# Mutating a minibinder against a pyridoxamine 5'-phosphate oxidase-related protein

The starting design is a 69-residue minibinder that lays its β-strands and loops across a largely β-stranded face of its target, a pyridoxamine 5'-phosphate oxidase-related FMN-binding protein.

Target sequence: MNHRAIQVAAIPESHRDLLERPLIMILATTLPDTTPQATPVWFHFEDGYIYLNTAVGRLKDRAIRANPYVALVVVDPDNSYRYIQIRGPVVEINEEQGRAHIDYLARRYTGAERFTSNPPDQQRVRFKVAPEKVNVMG

Starting binder: DDDDDDDDDDFDGWKLVVEIEETIPDPNGNEVTIVLEIFENPDGDILVAVVVTDSNGAILPVRAAIFKR

Structure prediction before any mutation:
Amino acid sequence: MNHRAIQVAAIPESHRDLLERPLIMILATTLPDTTPQATPVWFHFEDGYIYLNTAVGRLKDRAIRANPYVALVVVDPDNSYRYIQIRGPVVEINEEQGRAHIDYLARRYTGAERFTSNPPDQQRVRFKVAPEKVNVMG
Amino acid sequence: DDDDDDDDDDFDGWKLVVEIEETIPDPNGNEVTIVLEIFENPDGDILVAVVVTDSNGAILPVRAAIFKR
Repeated sequence: MNHRAIQVAAIPESHRDLLERPLIMILATTLPDTTPQATPVWFHFEDGYIYLNTAVGRLKDRAIRANPYVALVVVDPDNSYRYIQIRGPVVEINEEQGRAHIDYLARRYTGAERFTSNPPDQQRVRFKVAPEKVNVMG
Repeated sequence: DDDDDDDDDDFDGWKLVVEIEETIPDPNGNEVTIVLEIFENPDGDILVAVVVTDSNGAILPVRAAIFKR
């Protein structure tokens, strides 16, 4: 198989703020039965990639591992006609950085120093998403 | 496997309050599955998401809207 270069689409400057603010993202996954699920998630955007976090073993974790292509949307909370939609592959699954990442997201979204999980030894995983297809409105 | 509130992973408290799933034929006769997800936060704001997969599980762009109470 020939090496396939990862295609990372540029984020339009007009909507880049929607990825740089701590807004709620909707993560859509394909479940093992081929049907979709959408859930609200925290995220961050860095160096052209979107990073997501969940607990190991959740349905979305299992879904991404089975089908590592996701759809994402962030809607301007003050204007639902303004949004950015992204589709792309999950290009990294990182359990070692999962806990540090969810602690970072908790600081980003709430100001808390750390994320408090129940149970406290909950395993976390970080997913790195390459924005392959980007569409904006508004 | 209960995804309703632990999947939020935030302090906004978005909880799933409505989920509707429908499988329908596309114009070519293949099946697509549409899921409508509606979430409510403690302030009473509503988040609506619609997501579609084709019969092979290929995912279309998700659409969403936020309605403040």

All structures and effects described here come from computation, and none has been confirmed by experiment.

The binder's strands cover target Ile26, Ala28, Pro36, Ala38 and Pro40. A binder loop carrying Ile59 and Val62 rests against target Ala71 and its neighbours, while the acidic N-terminal tail forms salt bridges with target Arg58, Lys60 and Arg124. Each variant is built on, and compared with, the best design so far, called the working design. Mutations always refer to the binder.

## 1. p.Phe11Asp/p.Ile66Phe

Phe11, in the tail, lies against target Trp42 and Thr110, and Ile66 makes a backbone hydrogen bond to target Ser80. Computed binding goes up, and this variant becomes the working design. Asp11 forms salt bridges with target Arg58 and Arg124, while Phe66 keeps the backbone bond and adds contact with target Pro77. Either charge pairing or the ring's packing could explain the gain.

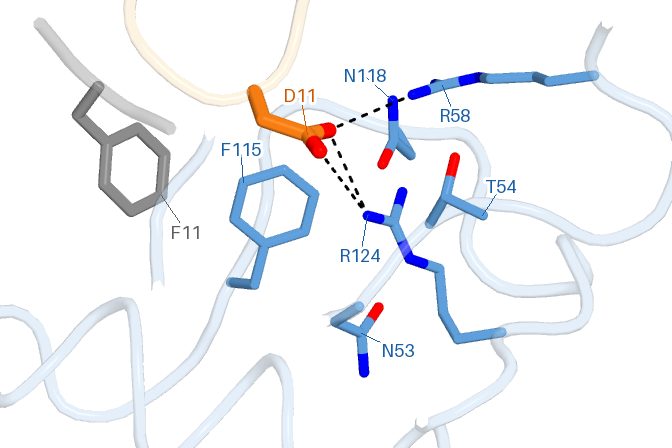
p.Phe11Asp near target Arg58 and Arg124, with the old binder overlaid on the new pose (old side chain gray, new orange, target residues blue). In every panel, a dashed line is a polar contact in that particular model; the discussion ignores those that don't recur across predictions.

## 2. p.Glu37Gln/p.Ala64Gln

Glu37 hydrogen-bonds to the backbone of target Ala38, and Ala64 grazes target Ile26, Val73 and Val75. Predicted affinity is far lower, and the model cannot place the binder reliably. Glutamine at 64 may be too long and polar for that hydrophobic patch, though losing the charge at 37 could also matter.

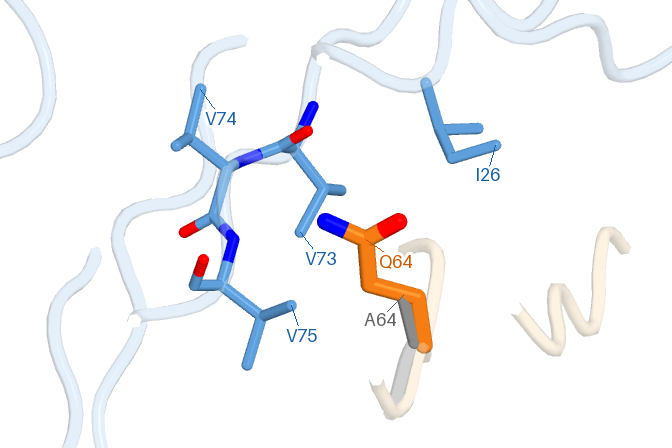
p.Ala64Gln beside target Ile26, Val73 and Val75.

## 3. p.Asp2Val/p.Ala49Val/p.Val62Leu

Asp2 has no stable partner, Ala49 touches target Ile26, and Val62 sits against target Ala71 and Val73. The variant is predicted to bind much more weakly. Val2 stays free, Val49 still meets Ile26, and Leu62 additionally reaches target Ile26, Ala28 and Leu72. Contacts from binder Phe39 and Thr53 are lost, suggesting that the extra bulk shifts the sheet.

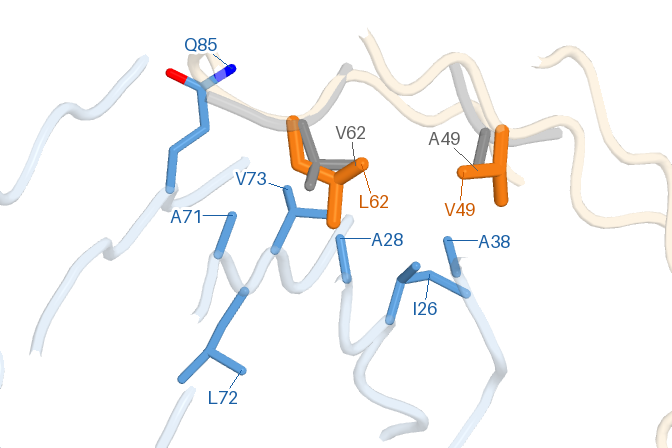
p.Val62Leu and p.Ala49Val near target Ile26, Ala28 and Val73.

## 4. p.Asp2Tyr/p.Ala65Leu

Asp2 is unengaged, and Ala65 only skims target Val75 and Ser80. The pair is predicted to be harmless, with no gain to carry forward. Tyr2 brushes target Leu59 and Leu65 remains marginal, so both positions probably have room to spare.

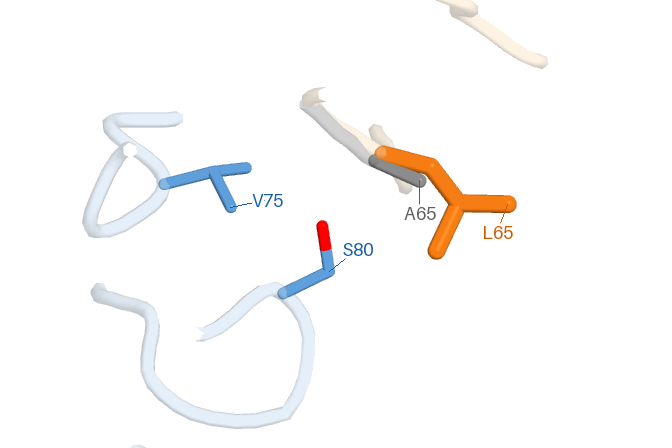
p.Ala65Leu beside target Val75 and Ser80.

## 5. p.Val62Ile/p.Phe66Ile

Val62 contacts target Ala71 and Val73, with a backbone bond to target Gln85, and Phe66 rests on target Pro77. Computed binding goes down. Ile66 retains the ring's partners and Ile62 gains new ones, but binder Phe39, Ala49 and Thr53 lose contacts. Crowding at 62 is plausible, as with leucine, though removing the ring may contribute.

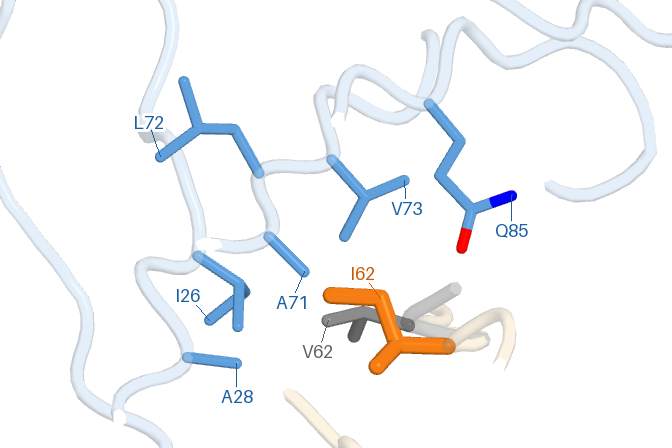
p.Val62Ile among target Ile26, Ala28, Ala71 and Val73.

## 6. p.Phe39Val/p.Phe66His

Phe39 covers target Thr39 and Pro40, while Phe66 covers target Pro77. These mutations are predicted to be very harmful, leaving no dependable binding mode. Aromatic rings stack well against proline, and shrinking one while making the other more polar may weaken both patches.

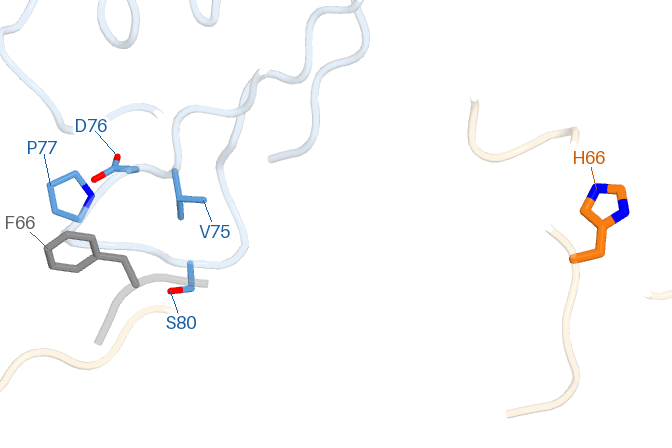
p.Phe66His near target Val75 and Pro77, overlaid on the earlier design's pose.

## 7. p.Val51Ile/p.Leu60Ile

Val51 nestles among target Ala28, Pro36 and Ala38, whereas Leu60 is just within reach of target Ala71 and Arg87. Predicted affinity is much lower. Ile51 keeps the same partners, Ile60 loses touch, and the backbone bond from binder Ile59 to target Arg87 disappears. A tight fit at 51 or a loop distorted by β-branching at 60 could be responsible.

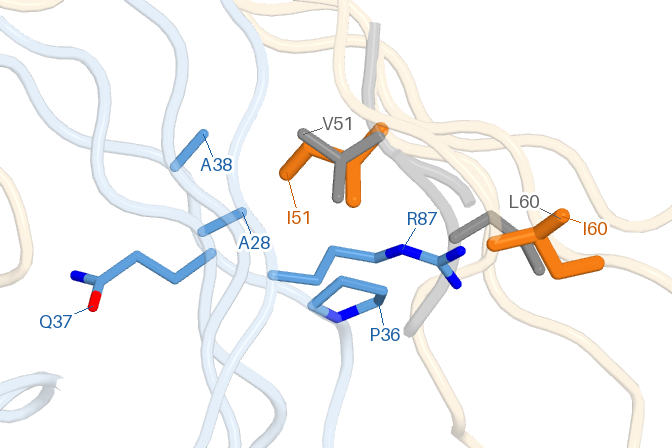
p.Val51Ile and p.Leu60Ile with target Ala28, Pro36, Ala38 and Arg87.

## 8. p.Pro61Ala/p.Phe66Ile

Pro61 leans on target Arg87, and Phe66 on target Pro77. This variant is predicted to bind more weakly. Ala61 hardly reaches the arginine, while Ile66 keeps its position's contacts. A looser loop may be the cause, but the recurrence of Ile66 in a weaker variant also hints that the ring is useful.

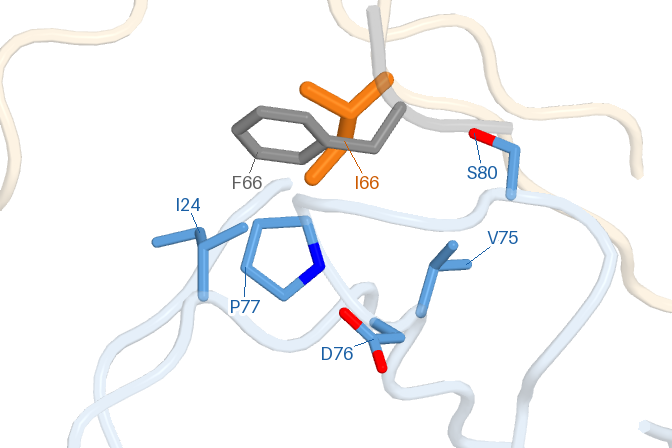
p.Phe66Ile near target Val75, Pro77 and Ser80.

## 9. p.Asp11Val/p.Ala49Ile/p.Val62Ser

Asp11 pairs with target Arg58 and Arg124, Ala49 meets target Ile26, and Val62 meets target Ala71 and Val73. Computed binding goes down sharply, and the binder's placement becomes uncertain. Lost charge, added bulk and a hydroxyl in a hydrophobic site are all plausible causes.

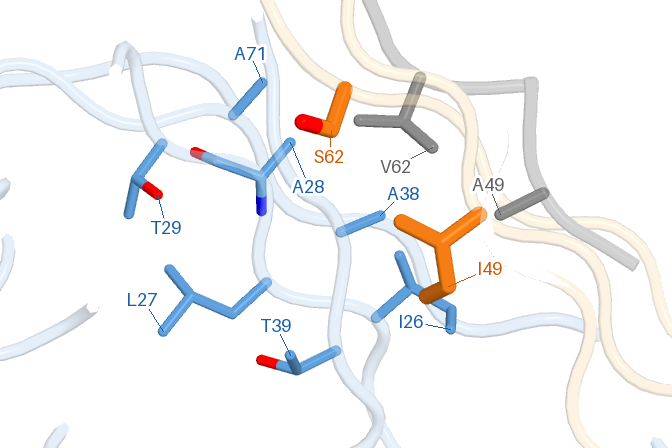
p.Val62Ser and p.Ala49Ile near target Ile26, Ala28 and Ala71, overlaid on the earlier design's pose.

## 10. p.Leu47Lys/p.Ile59Val/p.Arg63Glu

Leu47 contacts target Ile26, Ile59 fills a site lined by target Ala28, Thr29, Tyr69 and Ala71, and Arg63 grazes target Tyr83 and Gln85. The combination is predicted to be very harmful, and no trustworthy complex emerges. Lysine would bring charge to a nonpolar surface and valine may underfill its site, although the charge reversal at 63 cannot be excluded.

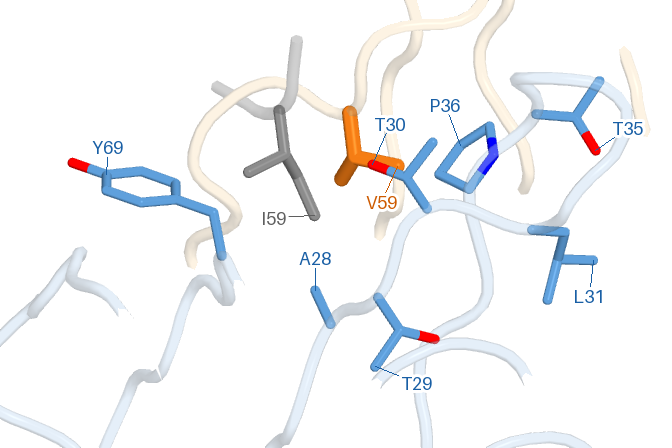
p.Ile59Val near target Ala28, Thr29 and Tyr69, overlaid on the earlier design's pose.

## 11. p.Leu47Glu/p.Thr53Tyr/p.Gly57Thr

Leu47 lies on target Ile26, Thr53 hydrogen-bonds to the backbone of target Thr34, and the backbone of Gly57 bonds to target Thr30. Predicted affinity is far lower, with no well-defined docking. Position 47 again receives a charge, and larger residues at 53 and 57 may disrupt the hydrogen-bonded turn.

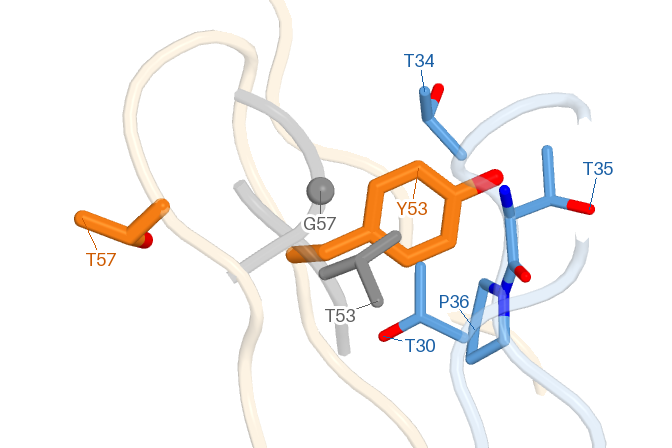
p.Thr53Tyr and p.Gly57Thr near target Thr30, Thr34 and Pro36, overlaid on the earlier design's pose.

## 12. p.Asp11Glu/p.Leu47His/p.Phe66Ile

Asp11 bridges target Arg58 and Arg124, while Leu47 and Phe66 touch target Ile26 and Pro77, respectively. The variant is predicted to bind far more weakly and has no reliable orientation. Glutamate preserves the charge and Ile66 has appeared in well-placed designs, so suspicion falls mainly on the polar histidine, though glutamate's extra length may matter.

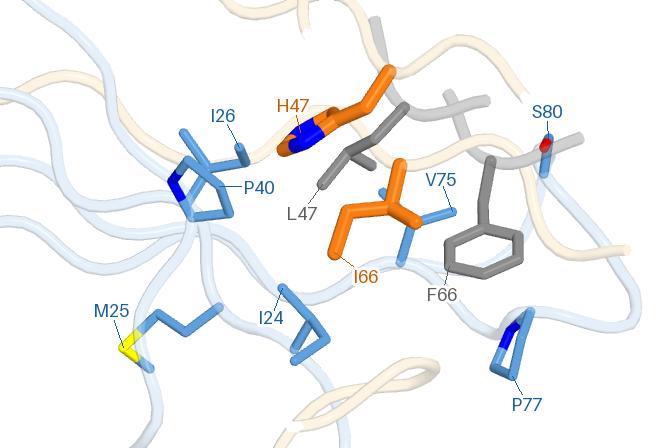
p.Phe66Ile and p.Leu47His near target Ile26, Pro40 and Pro77, overlaid on the earlier design's pose.

## 13. p.Asp11Lys/p.Gly57Glu/p.Phe66Trp

Asp11 faces target Arg58 and Arg124, Gly57 bonds to target Thr30, and Phe66 lies on target Pro77. Computed binding goes down steeply, and the model settles on no convincing arrangement. The arginines would be expected to repel lysine, while glutamate may strain the turn and tryptophan may be oversized.

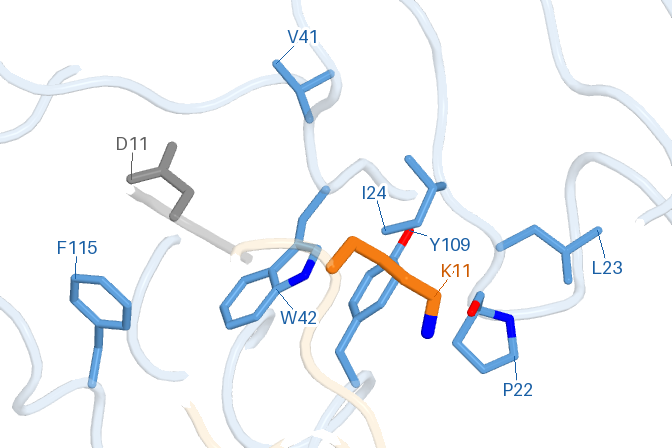
p.Asp11Lys near target Trp42 and Phe115, overlaid on the earlier design's pose.

## 14. p.Asp8Gly/p.Pro61Asp/p.Ala65Glu

Asp8 brushes target Arg58, Pro61 contacts target Arg87, and Ala65 skims target Val75 and Ser80. Predicted affinity is lower. Gly8 and Glu65 remain peripheral, and Asp61 trades the arginine contact for a hydrogen bond to target Gln85. Binder Thr33, Phe39 and Thr53 lose contacts, but these shifts do not identify a culprit.

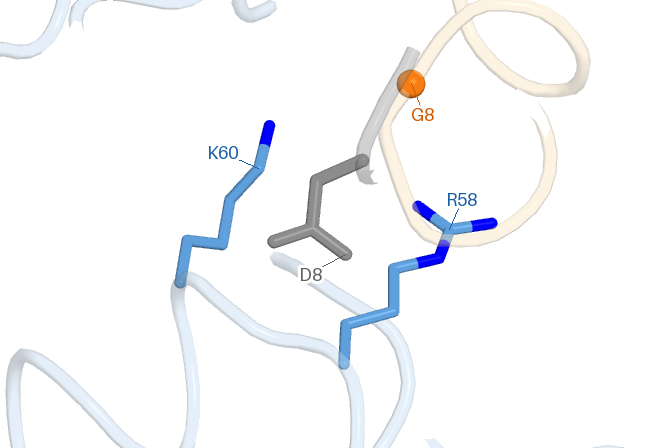
p.Asp8Gly near target Arg58 and Lys60, with the old binder overlaid on the new pose.

## 15. p.Asp10Asn/p.Asp12Thr/p.Val35Leu

Asp10 hydrogen-bonds to target Asn118, Asp12 lies against target Trp42, and Val35 touches target Pro36. Together the mutations are predicted to be helpful, and all are carried into the working design. Asn10 disengages, but Thr12 contacts target Ile24, Val41 and Trp42, and Leu35 extends to target Gln37. Neutral threonine probably suits that hydrophobic patch better than aspartate, although leucine's reach may share the credit.

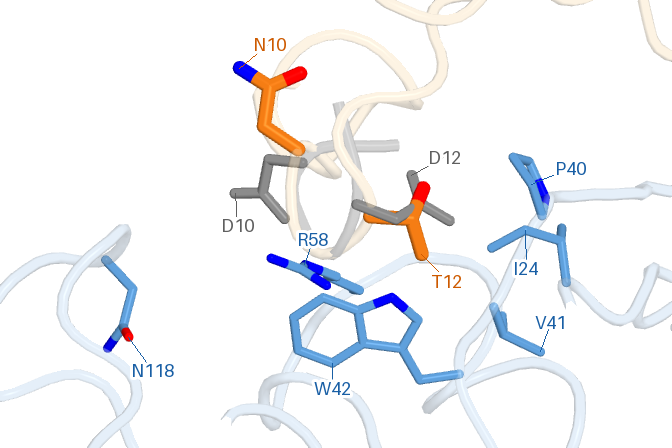
p.Asp12Thr and p.Asp10Asn near target Ile24, Val41, Trp42 and Asn118.

## 16. p.Asp9Glu/p.Glu21Lys

Asp9 forms a salt bridge with target Arg58, and Glu21 grazes target Thr35 and Pro36. Computed binding is essentially unchanged, so the working design stays. Glu9 loses the bridge, while Lys21 hydrogen-bonds to Thr35 and the Pro36 backbone, and binder Asp8 pairs with target Lys60. Gains and losses may cancel.

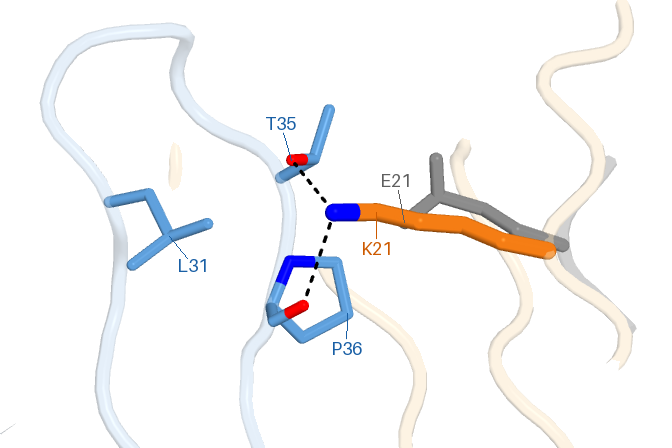
p.Glu21Lys beside target Thr35 and Pro36.

## 17. p.Asp4Arg/p.Trp14Phe/p.Pro61Asp

Asp4 has no lasting contact, Trp14 covers target Ile24 and Pro40, and Pro61 meets target Gln85 and Arg87. The set is predicted to be harmless but brings no advantage and is not kept. Arg4 stays free, Phe14 covers the same patch, and Asp61 hydrogen-bonds to Gln85. A smaller ring seems sufficient at 14, and proline is not indispensable at 61.

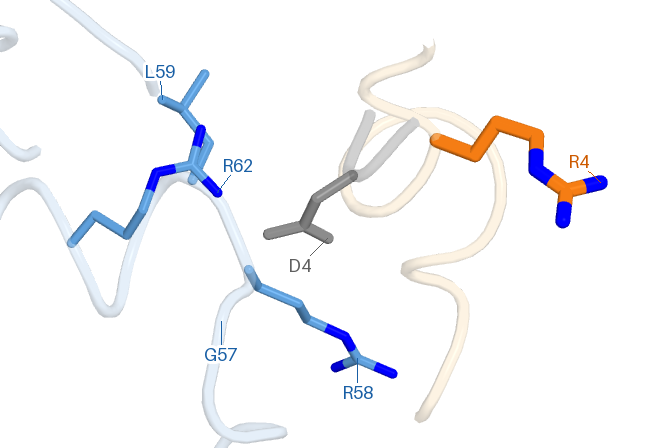
p.Asp4Arg near target Arg58, Leu59 and Arg62.

## 18. p.Asp11Asn/p.Leu35Phe/p.Thr53Phe

Asp11 pairs with target Arg58 and Arg124, Leu35 contacts target Pro36 and Gln37, and Thr53 bonds to the backbone of target Thr34. The variant is predicted to bind much more weakly. Asn11 touches target Trp42 and Phe115 but forms no salt bridges, and Phe53 lacks the hydrogen bond. Both new rings meet Pro36, where they may displace binder Thr33, which loses its contacts there.

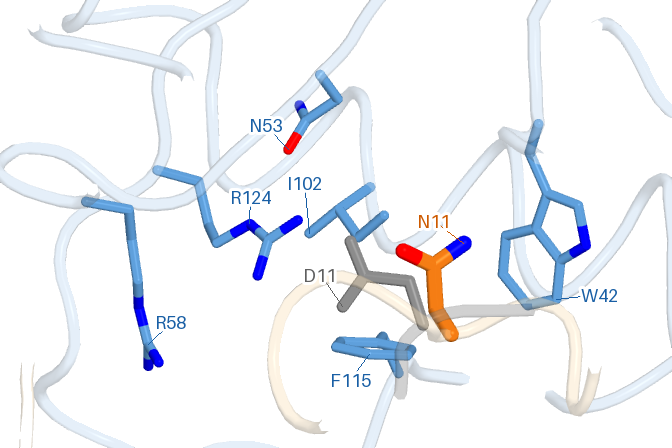
p.Asp11Asn near target Trp42, Arg58, Phe115 and Arg124.

## What this target wants from a binder

The best design is variant 15, which differs from the start by p.Asp10Asn/p.Phe11Asp/p.Asp12Thr/p.Val35Leu/p.Ile66Phe. Its interface is confidently modelled, and its predicted affinity is far higher than that of the starting design.

Final binder: DDDDDDDDDNDTGWKLVVEIEETIPDPNGNEVTILLEIFENPDGDILVAVVVTDSNGAILPVRAAFFKR

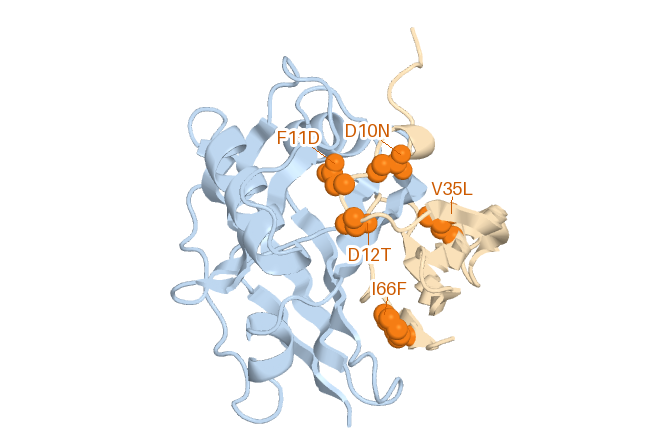
The final complex, with the target pale blue, the binder pale orange and side chains that differ from the start as orange spheres.

Because the mutations came in groups, the preferences at individual positions are inferences. The predictions favor a closely fitted hydrophobic centre: binder Leu47 and Ala49 on target Ile26, binder Val51 over target Ala28 and Pro36, and binder Ile59 and Val62 around target Ala71. Binder Leu35 adds coverage of target Pro36 and Gln37.

Around that centre, they favor aromatic rings at binder positions 14 and 39 against target Pro40, and phenylalanine at 66 against target Pro77. In the binder's tail, they favor aspartate at 11 for target Arg58 and Arg124, followed by a small neutral residue at 12 beside target Trp42. Binder Thr53 and Gly57 supply hydrogen bonds at the turn, while positions 2 and 4 appear permissive.

The predictions argue against charged or polar residues at binder position 47, long polar ones at 64, a positive charge at 11, and extra bulk at 49, 51, 53, 57 or 62, even when a larger side chain touches more of the target.